The target is Cmr5, a bacterial protein of the type III-B CRISPR system: MDAPTFENLDLACARVGKTIAERPSKELENLITSALTVLEEQGIYALFLFLKTRGGSGEGEKVTKKIYKFLQQTPQQAPLLPDNADVFTSLQRMAKDLDKLLLARDLVRQTLVYARYHARVPQNSEVRT

The starting binder is a nanobody (VHH), numbered sequentially along its chain: QVQLQESGGGLVQPGGSLRLSCAASGLTVSRYDMGWFRQAPGKEREFVAMIHGGLGTTDYADSVKGRFTISRDNGKNTVYLQMDSLKPEDTAVYYCAAARIVRGDEIREEEVSSWGQGTQVTVSS

Predicted structure:
Amino acid sequence: MDAPTFENLDLACARVGKTIAERPSKELENLITSALTVLEEQGIYALFLFLKTRGGSGEGEKVTKKIYKFLQQTPQQAPLLPDNADVFTSLQRMAKDLDKLLLARDLVRQTLVYARYHARVPQNSEVRT
Amino acid sequence: QVQLQESGGGLVQPGGSLRLSCAASGLTVSRYDMGWFRQAPGKEREFVAMIHGGLGTTDYADSVKGRFTISRDNGKNTVYLQMDSLKPEDTAVYYCAAARIVRGDEIREEEVSSWGQGTQVTVSS
Repeated sequence: MDAPTFENLDLACARVGKTIAERPSKELENLITSALTVLEEQGIYALFLFLKTRGGSGEGEKVTKKIYKFLQQTPQQAPLLPDNADVFTSLQRMAKDLDKLLLARDLVRQTLVYARYHARVPQNSEVRT
Repeated sequence: QVQLQESGGGLVQPGGSLRLSCAASGLTVSRYDMGWFRQAPGKEREFVAMIHGGLGTTDYADSVKGRFTISRDNGKNTVYLQMDSLKPEDTAVYYCAAARIVRGDEIREEEVSSWGQGTQVTVSS
């Protein structure tokens, strides 16, 4: 780690989480909630597979892109997915290193938690007529 | 070493279509974030479209969304830009671009590691 000496990964998760939910909706909130359950119960490979199968209006694709790009760049000194290979091939390679696998799951979980908070739409955006 | 060769440019009437091709050698298109830029006379080069390497997802400049489609054929190591509903303001030299890993939703010029030579697209009656 160079100056300032180390990377704040929680802050990185918060920033990415906010970008995932820049356009809040109930659909997005439900997707993220389901994604968190899949991640917790089945792991990171299953999460990406789940997101791929949730075609909808493209919400699954958008979430996938943000998470994958985050893992390609994080941690800055040793990114968890440092190549641009097929995402499932890259995940399989990462999974051979338990420390990397556990870090990736923690980063993605925390990012999705932040994203879920941002995805919650207040009761009707309309003020009144 | 790395070469990106564009083709498919030409003269077309407004409302017409063209398909640009970018044949790559010296890199594998599925391992790069591949894209297109364009430069109109008297203007700065601007981002048009990108297809992400490992994901295969796509991003577009607002001015071309819904009209242009980027795709690739990994077997031919080629990237395509299908341009439909062409307008006179789409007239430009179109450049294929390769970036190792793009950070955002658009390729920035400083992220480009390799450029093609360009192909002219002219939309005129």

The site comprises the target's helical residues E61, T64, K65, Y68, K69, Q72, Q73, V87 and R93, plus the loop from P82 to D86. All three binder CDRs reach it. Every structure here, and every gain, loss or neutral effect, is computed rather than measured.

## Step 1: V29->I and V102->A

Problem: Are V29->I and V102->A tolerated without loss of predicted affinity?

Solution: Yes, and predicted affinity even improves. Binder position 29, in CDR1, has no steady target contact before or after. Position 102, in CDR3, keeps its hydrogen bond to target K69, which uses the backbone and needs no large side chain. The contacts do not explain the gain or apportion it. Both substitutions enter the running best.

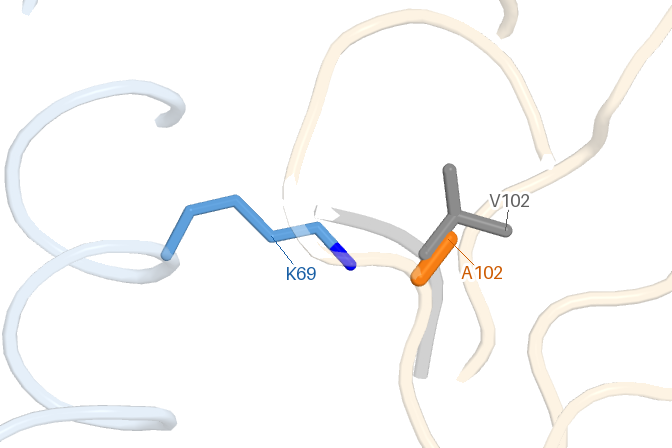
V102->A beside target K69, with the old side chain gray, the new one orange and the target's residues blue. In every panel, a dashed line is a polar contact in that particular model; the text goes by what most predictions agree on, which may be fewer bonds.

## Step 2: L55->I and D59->L

Problem: After L55->I and D59->L, does predicted binding go down?

Solution: Yes, sharply, and no reliable complex is modelled. In the running best, CDR2's L55 rests against target K65, Y68 and V87, while D59 forms a salt bridge with K65. Isoleucine branches closer to the backbone than leucine, and leucine cannot replace a negative charge. Either could be responsible, and neither is kept.

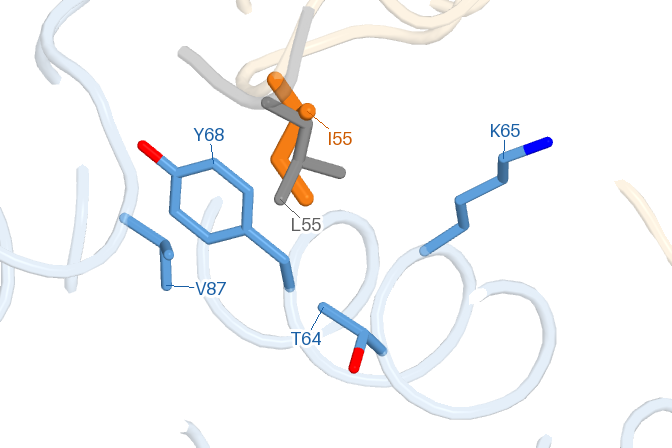
L55->I with target T64, K65, Y68 and V87.

## Step 3: Y32->R and G53->Y

Problem: Is complex formation predicted to be favoured or disfavoured by Y32->R and G53->Y?

Solution: Strongly disfavoured, with the binder's placement left uncertain. Binder Y32 and G53 originally only graze target N84. A ring replacing glycine may crowd the target loop, and arginine adds positive charge against a site that already carries lysines. The effects cannot be separated, and both substitutions are dropped.

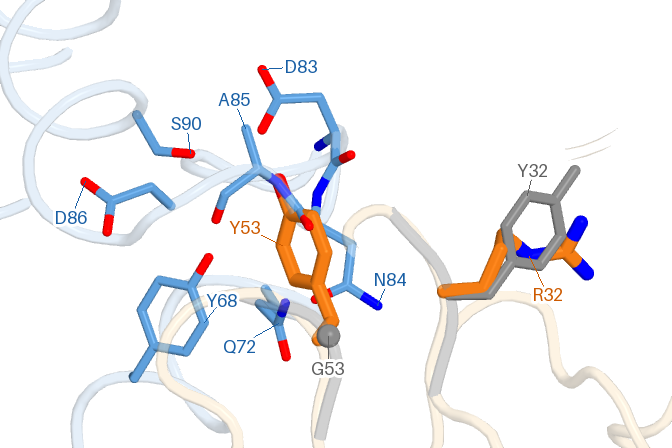
G53->Y and Y32->R laid onto the earlier design's pose, with target Y68, Q72, D83 to D86 and S90.

## Step 4: T58->S

Problem: Might you tell me whether T58->S makes this a weaker binder in the prediction?

Solution: Not weaker, just about equivalent. Neither threonine nor serine at this CDR2 position makes steady contact with the target, so the lost methyl group probably matters little. The running best keeps T58.

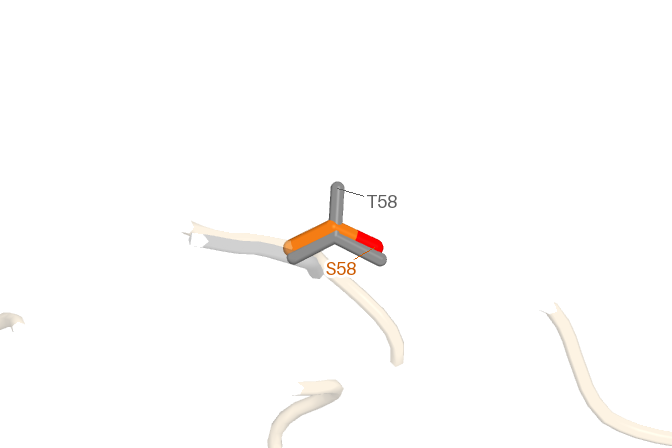
T58->S, with no target residue close enough to draw.

## Step 5: L55->M

Problem: Can you tell me whether L55->M improves or worsens modelled binding?

Solution: It worsens it. Methionine still lies against target K65 and Y68 but loses leucine's contact with V87. Both side chains are hydrophobic, so shape seems to matter: leucine's forked tip may fill this patch better than a flexible, unbranched chain. L55 stays.

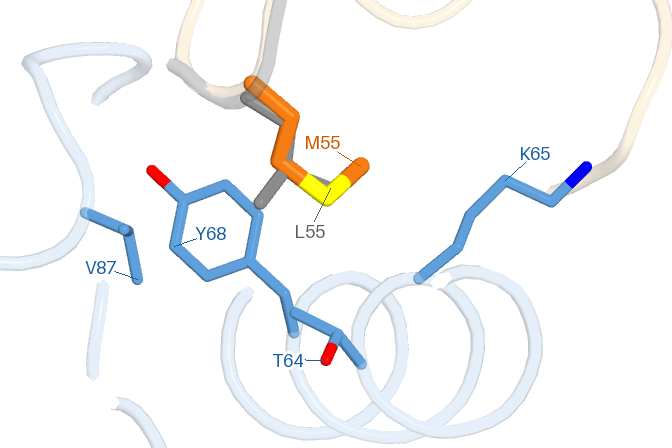
L55->M with target T64, K65, Y68 and V87.

## Step 6: S30->A and D59->N

Problem: Could you tell me whether S30->A with D59->N improves predicted affinity?

Solution: No, predicted affinity drops steeply. Binder position 30 brushes target N84 either way. Neutral N59, however, trades a salt bridge with target K65 for a glancing touch, and binder D105 loses its bridge to that lysine too. New contacts, from binder L55 to target T64 and from binder T58's backbone to K65, do not compensate. Lost charge pairing is the likelier cause, although S30->A is not excluded. Neither substitution is kept.

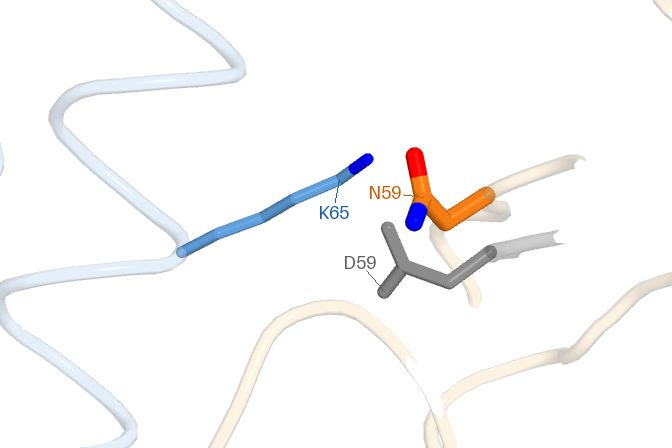
D59->N beside target K65.

## Step 7: I101->Y and R103->T

Problem: Are I101->Y and R103->T tolerated without loss of predicted affinity?

Solution: No, some predicted affinity is lost. In CDR3, I101 nestles against target Q72, P82 and N84, whereas tyrosine retains only Q72. T103 preserves arginine's backbone hydrogen bond and close contact with target Q73. This suggests a poorer fit at 101, without clearing the substitution at 103. The running best is unchanged.

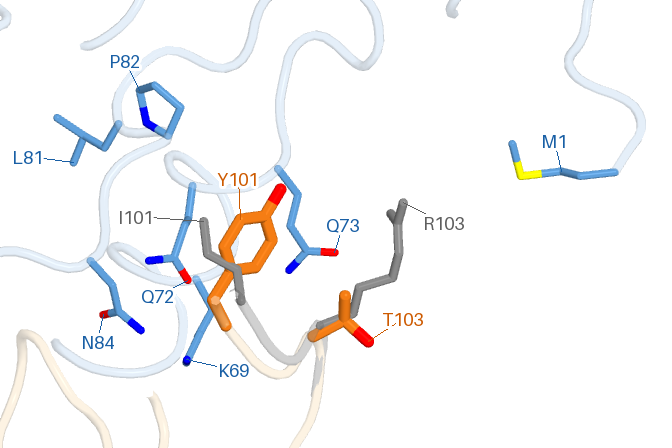
I101->Y and R103->T with target M1, K69, Q72, Q73, L81, P82 and N84.

## Step 8: I101->T

Problem: With I101->T, does predicted binding to the target go down?

Solution: Yes, a long way. Threonine loses target P82 and only skims Q72 and N84. It is branched like isoleucine but shorter and polar, so it probably cannot fill the space between the target's helix and loop. Together with the tyrosine variant, this points to a medium-sized aliphatic side chain. I101 stays.

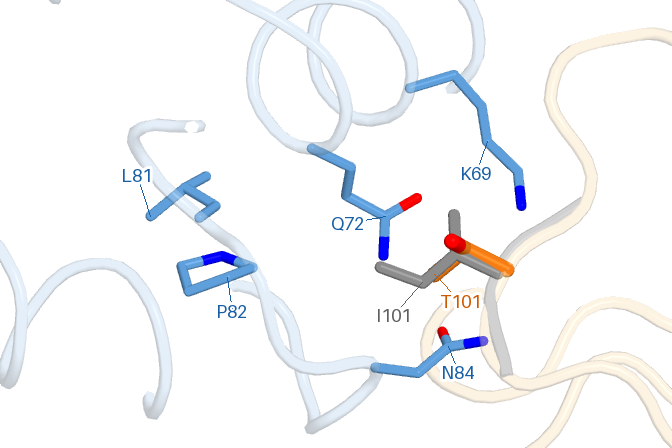
I101->T with target K69, Q72, L81, P82 and N84.

## Step 9: Y32->R and D33->S

Problem: Do Y32->R and D33->S favour or disfavour the modelled complex?

Solution: They heavily disfavour it, and no dependable binding arrangement emerges. Binder Y32 has only a light touch on target N84, but D33 both forms a salt bridge with target K69 and hydrogen-bonds to N84. Serine lacks the charge and reach for that double role. Arginine at 32 also appears in step 3's setback, so it may share the blame. Both substitutions are discarded.

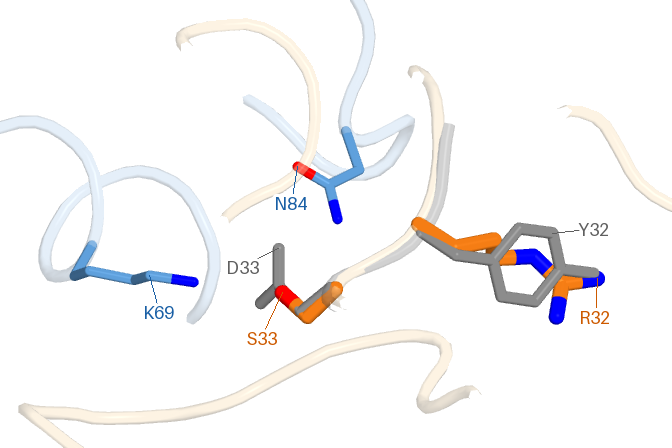
D33->S and Y32->R laid onto the earlier design's pose, with target K69 and N84.

## Step 10: T57->L

Problem: I was wondering whether T57->L makes this a weaker binder in the model.

Solution: Not weaker; it is predicted to be stronger. In CDR2, T57 contacts only target E61, while leucine extends along the helix to T64 and K65 as well. Its larger nonpolar surface plausibly covers the carbon-rich parts of these polar residues. Nearby, binder L55 gains target T64, binder T58 gains a backbone hydrogen bond to K65, and binder D59 settles against that lysine. Binder D105 loses its salt bridges to target K65 and K66, which therefore appear dispensable here. L57 joins the running best.

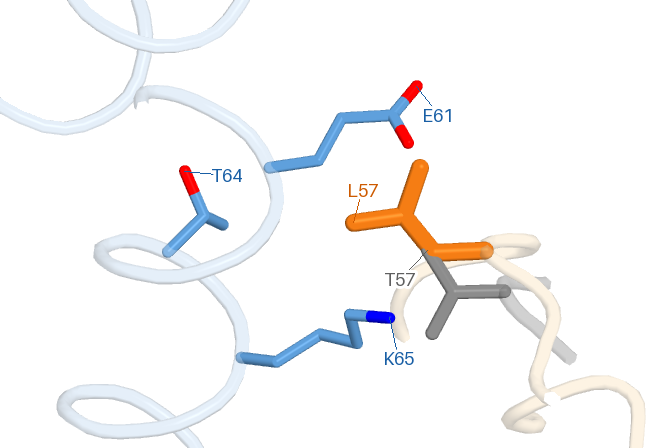
T57->L with target E61, T64 and K65.

## Step 11: G54->F and R100->S

Problem: Do G54->F and R100->S improve or worsen predicted binding?

Solution: They worsen it greatly, leaving no trustworthy docked structure. Binder G54 in CDR2 makes backbone-to-backbone hydrogen bonds with target N84 and V87, a close approach that a phenyl ring would probably obstruct. R100 in CDR3 has a backbone hydrogen bond to N84, which serine could in principle retain. Suspicion falls more on position 54, and neither substitution is kept.

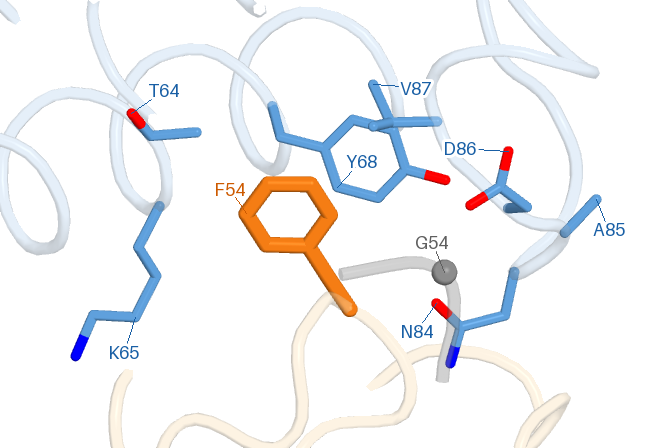
G54->F with target T64, K65, Y68 and N84 to V87.

## Step 12: A102->Y

Problem: Would you kindly tell me whether A102->Y improves predicted affinity?

Solution: No, predicted affinity falls sharply, and the model cannot place the binder with confidence. Alanine, like valine before it, allows a backbone hydrogen bond to target K69. Tyrosine may be too bulky for the loop to lie that close to the helix. A102 stays.

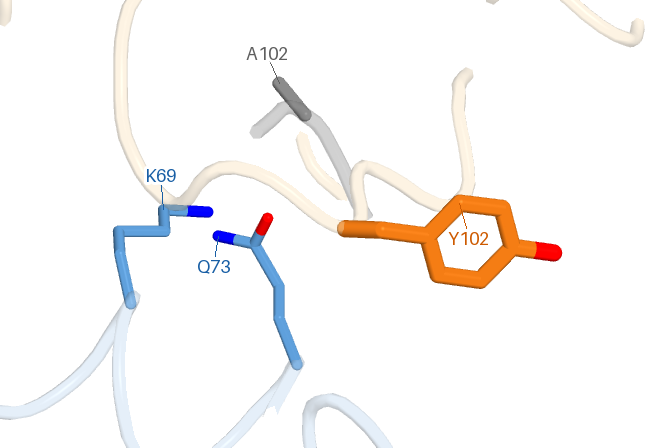
A102->Y laid onto the earlier design's pose, with target K69 and Q73.

## Step 13: I29->V

Problem: Is I29->V tolerated without loss of predicted affinity?

Solution: Yes, with predicted affinity about unchanged. Neither side chain engages the target steadily. Because this reverses part of step 1, it suggests that V102->A supplied that gain, although the binder now also carries L57. The running best retains I29.

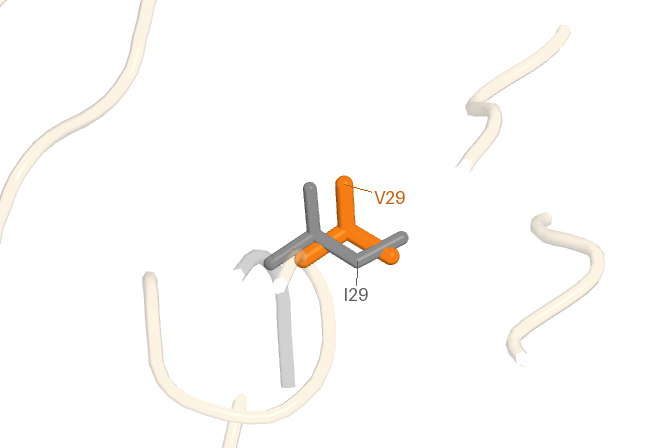
I29->V, with no target residue near enough to draw.

## Step 14: Y32->F and G54->Y

Problem: After Y32->F and G54->Y, does modelled binding go down?

Solution: Yes, drastically, and no credible complex is found. Y32->F merely removes a hydroxyl from a binder residue that grazes target N84. G54->Y inserts a ring where the binder's backbone bonds to target N84 and V87, making it the more probable cause. Both substitutions are set aside.

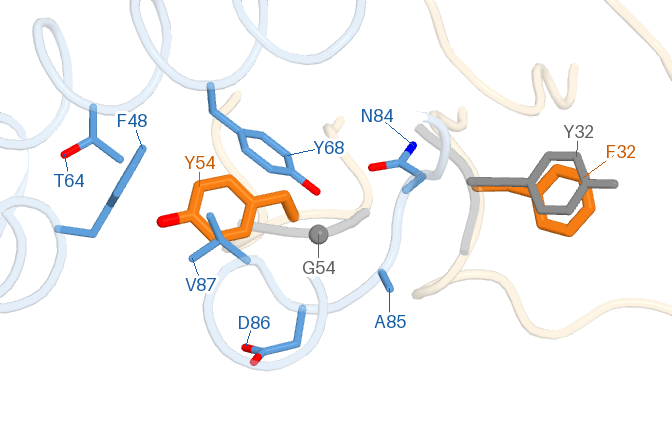
G54->Y and Y32->F with target F48, T64, Y68 and N84 to V87.

## Step 15: G54->F and T58->D

Problem: Is complex formation predicted to be favoured or disfavoured by G54->F and T58->D?

Solution: Strongly disfavoured, with no secure placement of the binder. T58 hydrogen-bonds to target K65 through its backbone, as aspartate also could, while G54 holds the target loop at N84 and V87. An aromatic at 54 is never tested alone, but it accompanies a large predicted loss with each different partner, suggesting there is no room for it. Neither substitution is carried forward.

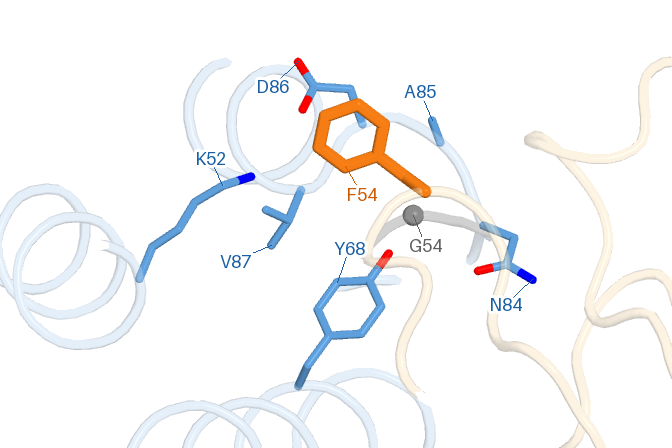
G54->F with target K52, Y68 and N84 to V87.

## What the predictions favour

The overall best is the design from step 10, carrying V29->I, T57->L and V102->A: QVQLQESGGGLVQPGGSLRLSCAASGLTISRYDMGWFRQAPGKEREFVAMIHGGLGLTDYADSVKGRFTISRDNGKNTVYLQMDSLKPEDTAVYYCAAARIARGDEIREEEVSSWGQGTQVTVSS

It has a confidently modelled interface and is predicted to bind far better than the starting design.

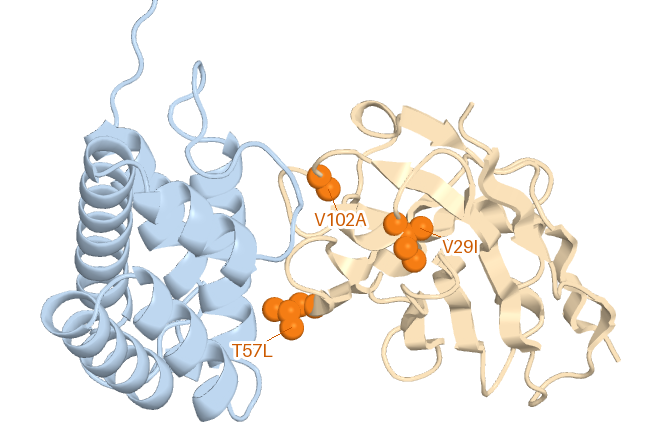
The whole final complex, with the target pale blue, the binder pale orange and the side chains that differ from the start as orange spheres.

The predictions favour negative charge facing the target's lysines: binder D59 at K65, and binder D33 at K69 and N84. They favour well-fitted aliphatic side chains, with binder L55 against target T64, K65, Y68 and V87, L57 against E61, T64 and K65, and I101 by Q72 and N84. Where the backbone does the bonding, at binder G54 and A102, small residues appear best. Binder H52 and R103 add hydrogen bonds to target K69 and Q73 respectively, while positions 29 and 58 accept the conservative substitutions tried.

The predictions argue against methionine at binder position 55, threonine at 101 and tyrosine at 102. On the less direct evidence of paired substitutions, they also discourage rings at 53, 54 and 101, arginine at 32, and removing the charge at 33 or 59.